Side-chain changes in a minibinder directed at adenylate kinase

The target was adenylate kinase from a Nitrospiraceae bacterium, with the sequence: MLFGFSIRDFSCKFAAKKSMKTYYTLPVNALLLLGPTGAGKSPLGDYLAAHGLAGRTCHHFDFGAELRAIASGETPARAYNKDEISFVHGVLEEGLLLENEHFRLAEKIIGLFLDGAGFGNNQILVLNGLPRHVGQAADIARIADVTVIVLLECSADDVLCRIEENVGGDREERMDDERRLVEKKLKIFHERTAPLVEYYEKKGRRIYRLSVSGTMTPEETYQQLSALAAIDPPVAFVAEPPER

The starting design was a 93-residue minibinder: DDDDDDDDDSRFFDDLKRRLIELLQRFVQGKLSSAEMREELLELYREIQRSSKGSASKARRANLERALRVLDKLLDSHYEAQRRRRRRRRRRR

Modelled complex:
Amino acid sequence: MLFGFSIRDFSCKFAAKKSMKTYYTLPVNALLLLGPTGAGKSPLGDYLAAHGLAGRTCHHFDFGAELRAIASGETPARAYNKDEISFVHGVLEEGLLLENEHFRLAEKIIGLFLDGAGFGNNQILVLNGLPRHVGQAADIARIADVTVIVLLECSADDVLCRIEENVGGDREERMDDERRLVEKKLKIFHERTAPLVEYYEKKGRRIYRLSVSGTMTPEETYQQLSALAAIDPPVAFVAEPPER
Amino acid sequence: DDDDDDDDDSRFFDDLKRRLIELLQRFVQGKLSSAEMREELLELYREIQRSSKGSASKARRANLERALRVLDKLLDSHYEAQRRRRRRRRRRR
Repeated sequence: MLFGFSIRDFSCKFAAKKSMKTYYTLPVNALLLLGPTGAGKSPLGDYLAAHGLAGRTCHHFDFGAELRAIASGETPARAYNKDEISFVHGVLEEGLLLENEHFRLAEKIIGLFLDGAGFGNNQILVLNGLPRHVGQAADIARIADVTVIVLLECSADDVLCRIEENVGGDREERMDDERRLVEKKLKIFHERTAPLVEYYEKKGRRIYRLSVSGTMTPEETYQQLSALAAIDPPVAFVAEPPER
Repeated sequence: DDDDDDDDDSRFFDDLKRRLIELLQRFVQGKLSSAEMREELLELYREIQRSSKGSASKARRANLERALRVLDKLLDSHYEAQRRRRRRRRRRR
């Protein structure tokens, strides 16, 4: 009696007390958030976790937030050893990448997240910050099947509008320097993201492109996504019963 | 031969889906007002109602009617978000 037919709890393997039954089979169904810094990926991910998508429960895996929690010790006792914590500091401070042989730590982080969230079958893992390139996309496939990509499209003007509202200062020379920086970051984002989007397009995965203005709220962004998913749902959301 | 109705139904509903996505894009881009969007959605709803045929058409029709209800909620959400922006701008002044 294995996956889907057993009421036994998988969370026992992480030294947690046995709780309510939670079951999932790998790879889990995943939705990947892509977008430049400032486009609103994390607020959208949080909104998805609070409201679900297409009648399915969502869990927001914010990779950066998970790494920061590990580095600060805000994790279950003895979940990570000293070498793992040291490597996480390297990722955060020095730009080390979780890929190839090191991707096993990313798999552990995701696995602990899924168990701690009480993830179940027919739910959606919302990935934010991982994968960021094709190598990681290939590696993550063993644990998370990215069936949907949500690409937040935001112009330099929209990013600057968000900055202007938050900062409150109006010095022309400062805004010119900030515009150049934003344009550079957007260029880098597009250059790094294009191969990843192409990778998933070639695999026939659904790409939802969301237009995000500088004043758009997470609710408005979510409603745009919810509408697209209702009009043209991905194959992954129209599940057939498993035949085993 | 008599299964040609299924092909025609599929093309009809695929066209409606495409038109709904285009409407959404124009609305999000600010090229349609809420009133204009509502009028377009009502016309599409009437087209769906006129297209009723058999059991297969009924399922496809129900799916698009569900999508129209989601779009109607999007319009309500957009209206409320615009009201919040107007309140914030007034408070800043």

All structures and outcomes described here came from computed predictions of the interface, and no affinity was measured.

The first mutant, p.Leu71Tyr + p.Ala81Val, came out far behind the starting design in the prediction. Both changes lay in the binder's third helix, where Leu71 had rested against target Ile231 and Ala81 against target Glu220. The mutant could not be placed reliably, so its contacts were unknown. Tyrosine may have been too bulky, and β-branched valine suits a helix less well than alanine, but the effects could not be separated. The starting design remained the incumbent.

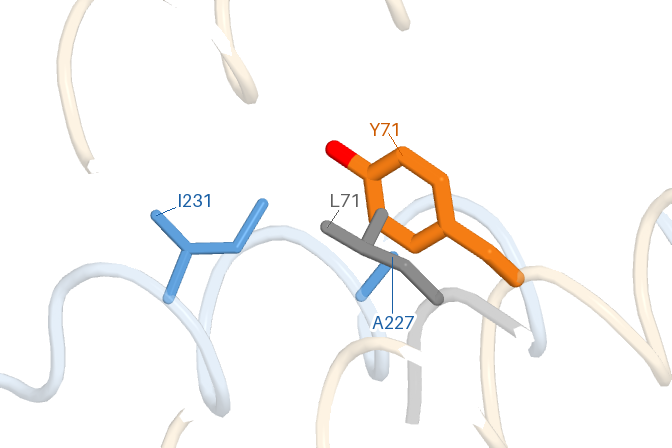
The binder change p.Leu71Tyr near target Ala227 and Ile231, with the old side chain in gray, the new one in orange and target residues in blue. Dashes in these pictures mark polar contacts in a single prediction; the text goes by what most predictions agree on, which may be fewer bonds.

The mutant p.Leu71Glu + p.Ser77Glu was expected to reduce affinity greatly and was discarded. Binder Ser77 had hydrogen-bonded to target Glu219, while Leu71 had supplied a nonpolar contact. No dependable model of the new complex emerged. Plausibly, one carboxylate was poorly accommodated beside target Ile231, or the other was repelled by target Glu219 and Glu220.

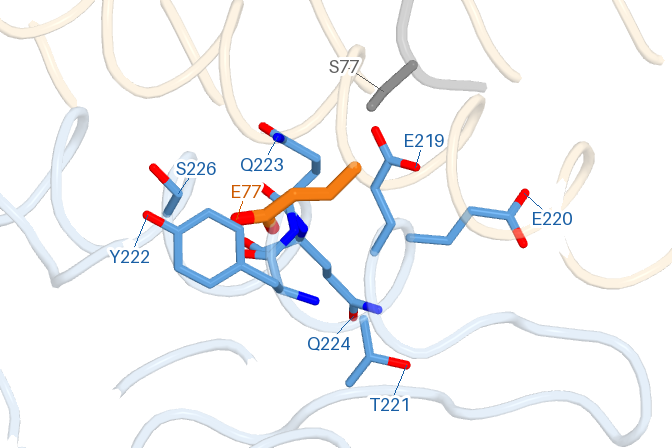
The change p.Ser77Glu, overlaid on the incumbent's pose, near target Glu219, Glu220 and Gln223.

With p.Lys53Glu + p.Gly54Ser, the prediction was about level with the incumbent, which was retained. Both positions belonged to a binder loop that made no persistent contact with the target before or after, which probably explained why even a charge reversal mattered so little.

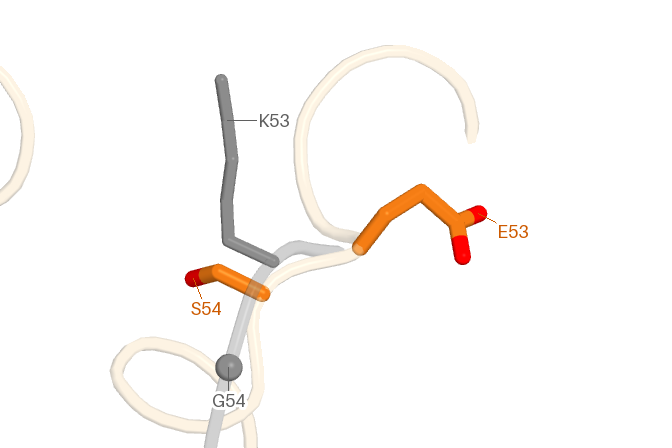
The changes p.Lys53Glu + p.Gly54Ser, with no target residue near enough to be drawn.

The mutant p.Ile21Arg + p.Val70Ala came out ahead in the prediction. In the binder's first helix, Ile21 had touched target Leu228 and Ile231; arginine gave up Leu228, kept Ile231 and formed a salt bridge with target Asp232, replacing binder Lys17 as its partner. Arginine's aliphatic stem and charged tip seemed suited to this pairing of a hydrophobic and an acidic residue. In the third helix, Ala70 kept valine's contacts with target Ser226 and Ala227 but not Ala230.

Elsewhere, binder Leu24, Lys73 and Leu74 gained contacts with target Gln224, Gln223 and Glu220, respectively, and binder Arg85 lost its salt bridge to Glu220. The smaller alanine may have let the helix settle differently, although neither change could be credited alone. Both were carried forward in the new incumbent.

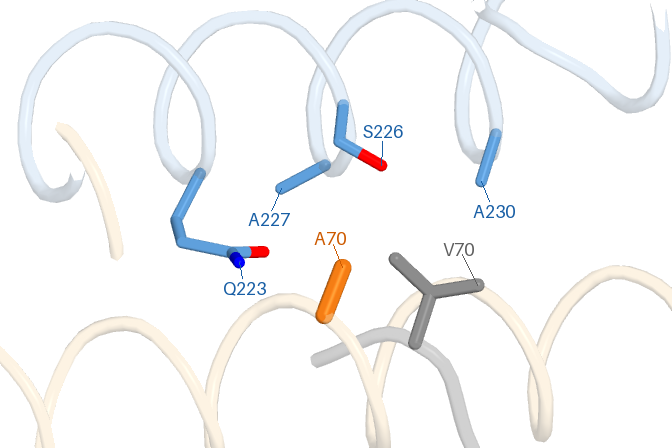
The change p.Val70Ala beside target Gln223, Ser226, Ala227 and Ala230.

Predicted affinity was essentially unchanged by p.His78Arg + p.Ala81Arg, and the pair was not adopted. Binder His78 had hydrogen-bonded to target Glu220, which Arg78 only grazed. Binder Ala81 had scarcely reached target Thr217 and Glu220, whereas Arg81 formed a salt bridge with Glu220 and lay against target Thr215, hydrogen-bonding to its side chain and backbone. The gain at one position may have offset the loss at the other.

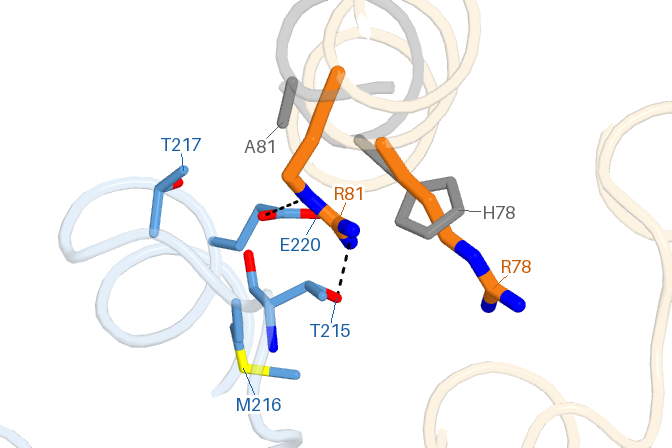
The changes p.His78Arg + p.Ala81Arg with target Thr215, Met216, Thr217 and Glu220.

The prediction put p.Leu74Ala + p.Ser77Ala behind the incumbent, and it was set aside. Binder Leu74 had spanned target Glu220 and Gln223, but alanine reached only Gln223. Binder Ala77 still lay against target Glu219 and Glu220, without serine's hydrogen bond to Glu219. Either the reduced packing or the missing hydroxyl could have been responsible.

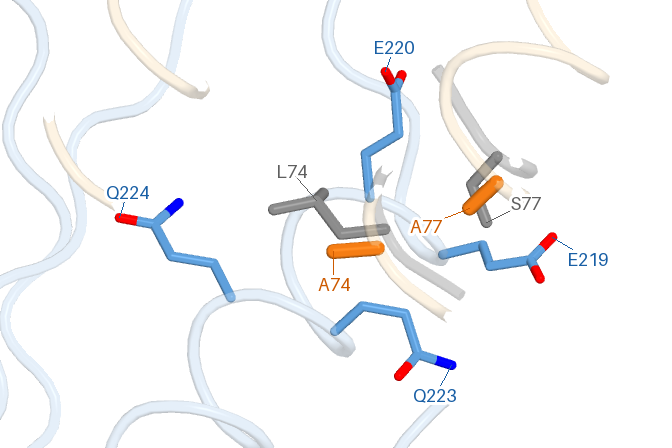
The changes p.Leu74Ala + p.Ser77Ala with target Glu219, Glu220, Gln223 and Gln224.

For p.Lys17Phe + p.Ala70Met, a large reduction in affinity was expected, so the incumbent stood. Binder Lys17 had leaned on target Ile231 and hydrogen-bonded to its backbone, and binder Ala70 had sat against target Ser226 and Ala227. The mutant's position on the target was uncertain. A phenylalanine side chain cannot donate that hydrogen bond, and methionine may have been too long for a site where the helices approached closely.

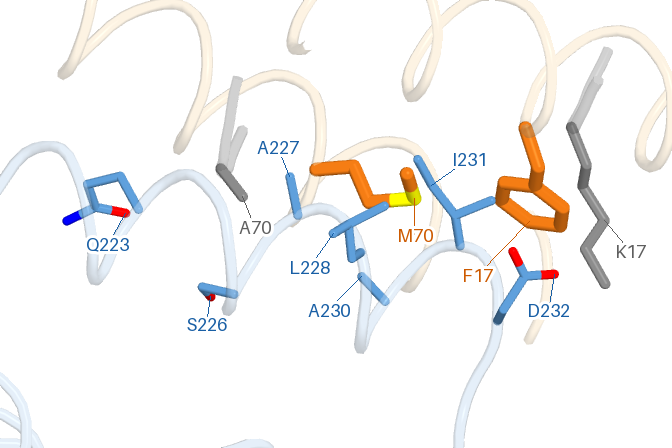
The changes p.Lys17Phe + p.Ala70Met, overlaid on the incumbent's pose, near target Ser226, Ala227, Ile231 and Asp232.

The mutant p.Ser77Asn + p.Ala81Pro fell far behind in the prediction and was dropped. Binder Asn77 preserved the hydrogen bond and packing with target Glu219, though not the contact with Glu220, and Pro81 lost alanine's marginal contacts. The binder shifted on the target, and its Arg85 no longer rested on target Thr215. Proline lacks a backbone amide hydrogen and may have distorted the third helix, but a contribution from asparagine could not be excluded.

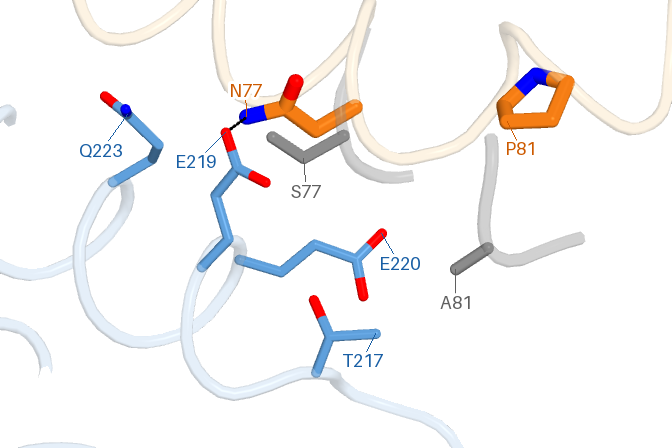
The changes p.Ser77Asn + p.Ala81Pro with target Thr217, Glu219, Glu220 and Gln223.

The combination p.Leu44Val + p.Ser77Ala was expected to enhance affinity and became the incumbent. Position 44, in the binder's second helix, had no lasting target contact as either leucine or valine. Binder Ala77 still touched target Glu219 but lost the hydrogen bond to it and the contact with Glu220, while binder Ala67 parted from target Ala230. The contacts therefore did not explain the gain; alanine's greater helix propensity or altered packing within the binder might have contributed. Because the serine hydroxyl appeared dispensable, p.Leu74Ala became the likelier cause of the setback with the earlier alanine pair.

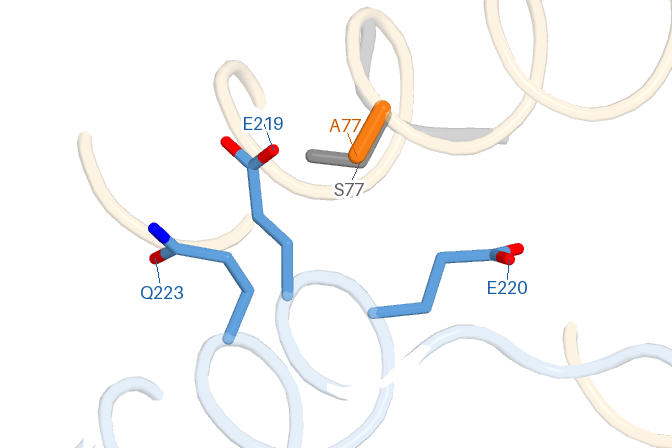
The change p.Ser77Ala beside target Glu219, Glu220 and Gln223.

The mutant p.Leu71Met + p.Asp72Glu came out roughly even with the new incumbent in the prediction and was not kept. Binder Met71 contacted target Ala227, as leucine did in the incumbent, and neither acid at position 72 engaged the target consistently. Binder Val28 gained a contact with target Met216 without evident benefit. Flexible, nonpolar methionine thus seemed an adequate substitute for leucine, where tyrosine and glutamate might not have been.

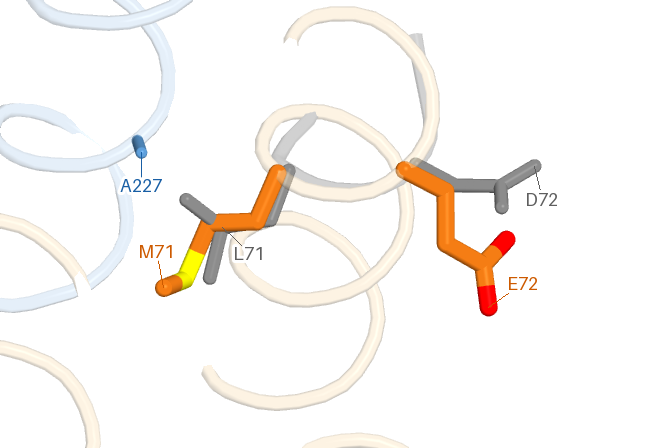
The changes p.Leu71Met + p.Asp72Glu with target Ala227.

Lower affinity was predicted for p.Lys73Ala + p.Leu74Gly, leaving the incumbent in place. Binder Lys73 had lain along target Gln223, and binder Leu74 against both Glu220 and Gln223. Their replacements merely brushed Gln223. Shortening both side chains presumably uncovered this part of the target helix, and glycine may also have loosened the binder's own helix.

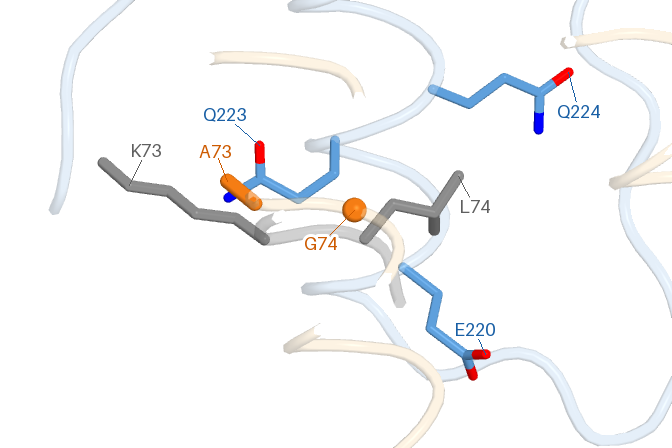
The changes p.Lys73Ala + p.Leu74Gly with target Glu220, Gln223 and Gln224.

The mutant p.Lys31Arg + p.Leu74Gly came out behind in the prediction and was rejected. Binder position 31, in a loop, formed no stable target contact with either side chain, whereas Gly74 again lost target Glu220 and hardly reached Gln223. Since binder Lys73 was intact this time, the result pointed to the removal of Leu74 as the probable cause.

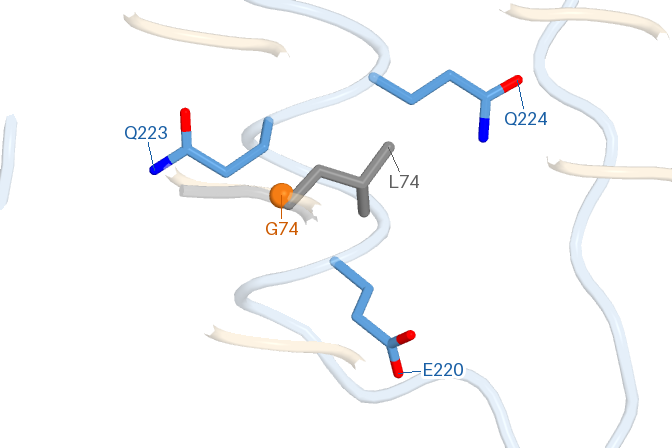
The change p.Leu74Gly beside target Glu220, Gln223 and Gln224.

With p.Leu71Tyr + p.Leu74Lys, expected affinity dropped sharply, and neither change was retained. The incumbent's Leu71 had contacted target Ala227, and its Leu74 target Glu220 and Gln223, but no trustworthy arrangement was found for the mutant. Both mutants carrying Tyr71 had now behaved this way, suggesting that the rigid ring fitted poorly. Tyrosine was never tested alone, however, and the charge at position 74 may have added to the cost.

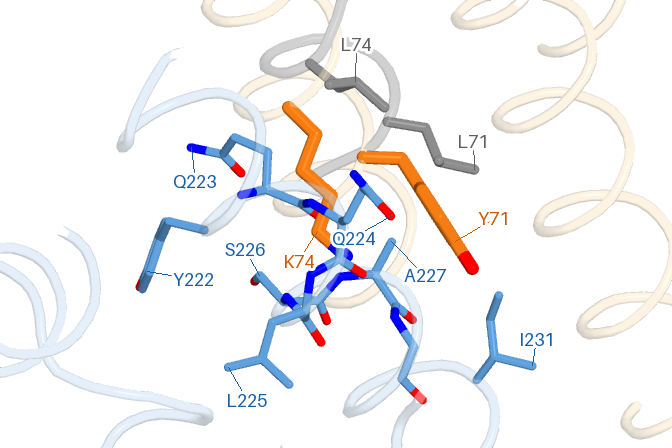
The changes p.Leu71Tyr + p.Leu74Lys, overlaid on the incumbent's pose, near target Gln223, Gln224, Ala227 and Ile231.

The prediction placed p.Leu20Glu + p.Leu24Met far behind the incumbent, which was kept. In the binder's first helix, Leu20 had covered target Ile231, and Leu24 had met target Gln224 and Leu228. The new complex was too uncertain for contacts to be assigned. Burying a carboxylate against Ile231 seemed the more likely difficulty, although the milder methionine change was not examined separately.

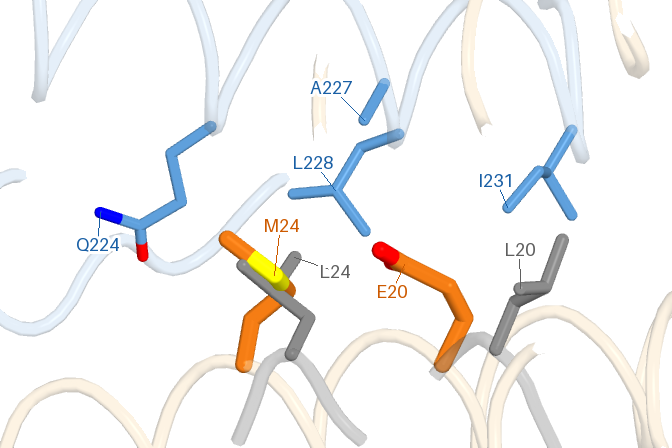
The changes p.Leu20Glu + p.Leu24Met with target Gln224, Ala227, Leu228 and Ile231.

The mutant p.Lys73His + p.Leu74Arg was expected to reduce affinity and was not carried forward. Binder His73 maintained the contact with target Gln223. Binder Arg74 kept leucine's partners, reached target Gln224, and formed both a salt bridge with target Glu220 and a hydrogen bond to its backbone. Binder Ala67 and Ala77 regained target Ala230 and Glu220, respectively, while binder Ala70 lost target Ser226. These richer contacts did not account for the outcome; the cost of stripping water from the charged groups may have outweighed them.

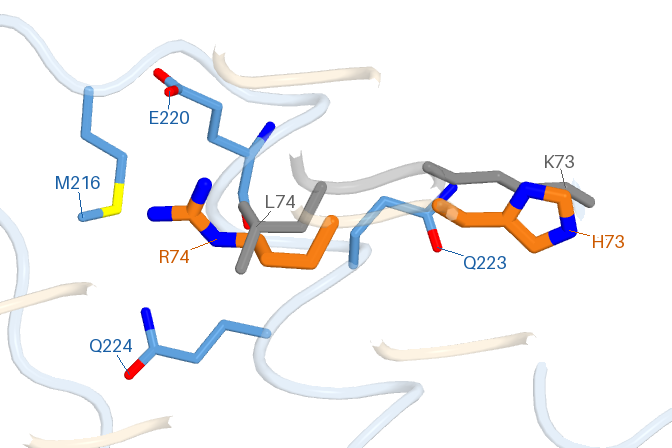
The changes p.Lys73His + p.Leu74Arg with target Met216, Glu220, Gln223 and Gln224.

The best design overall was p.Ile21Arg + p.Leu44Val + p.Val70Ala + p.Ser77Ala, which came out far ahead of the starting design in the prediction and had a confidently modelled interface. Its sequence was: DDDDDDDDDSRFFDDLKRRLRELLQRFVQGKLSSAEMREELLEVYREIQRSSKGSASKARRANLERALRALDKLLDAHYEAQRRRRRRRRRRR

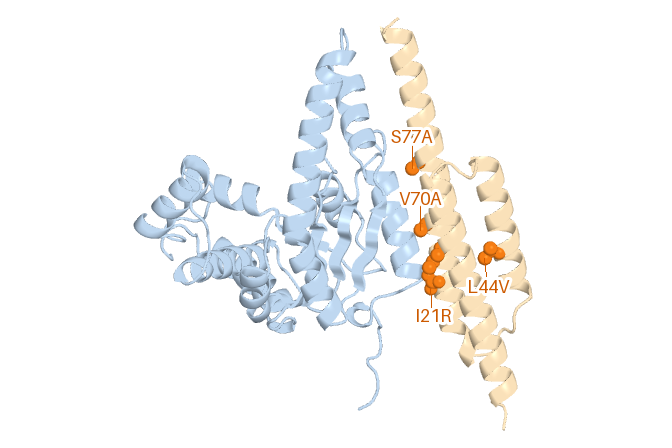
The whole final complex, with the target in pale blue, the binder in pale orange and the side chains that differ from the start as orange spheres.

Taken together, the predictions favored a binder that laid its first and third helices along the target from Glu219 to Asp232. On the first helix, this meant nonpolar Leu20, Leu24 and Val28 against the surface formed by target Ile231, Leu228, Gln224 and Ser211. Long basic side chains bordered that patch, with binder Lys17 hydrogen-bonding to the backbone of target Ile231 and binder Arg21 pairing with target Asp232.

On the third helix, the favored pattern was alanine at 70, facing target Ser226 and Ala227; leucine or methionine at 71, against target Ala227; leucine at 74, across target Glu220 and Gln223; and alanine at 77, beside target Glu219. Binder Ala67 and Lys73 added packing against target Ile231 and Gln223, while binder His78, Arg85 and Arg92 hydrogen-bonded to target Glu220 and the backbones of Thr215 and Glu165, respectively.

The predictions disfavored every mutant that shortened binder Leu74 or replaced it with a charged residue. They also argued against glutamate at binder positions 20, 71 and 77, aromatic rings at 17 and 71, methionine at 70, and proline or valine at 81. Because the changes were all made in pairs, each of these preferences remained an inference.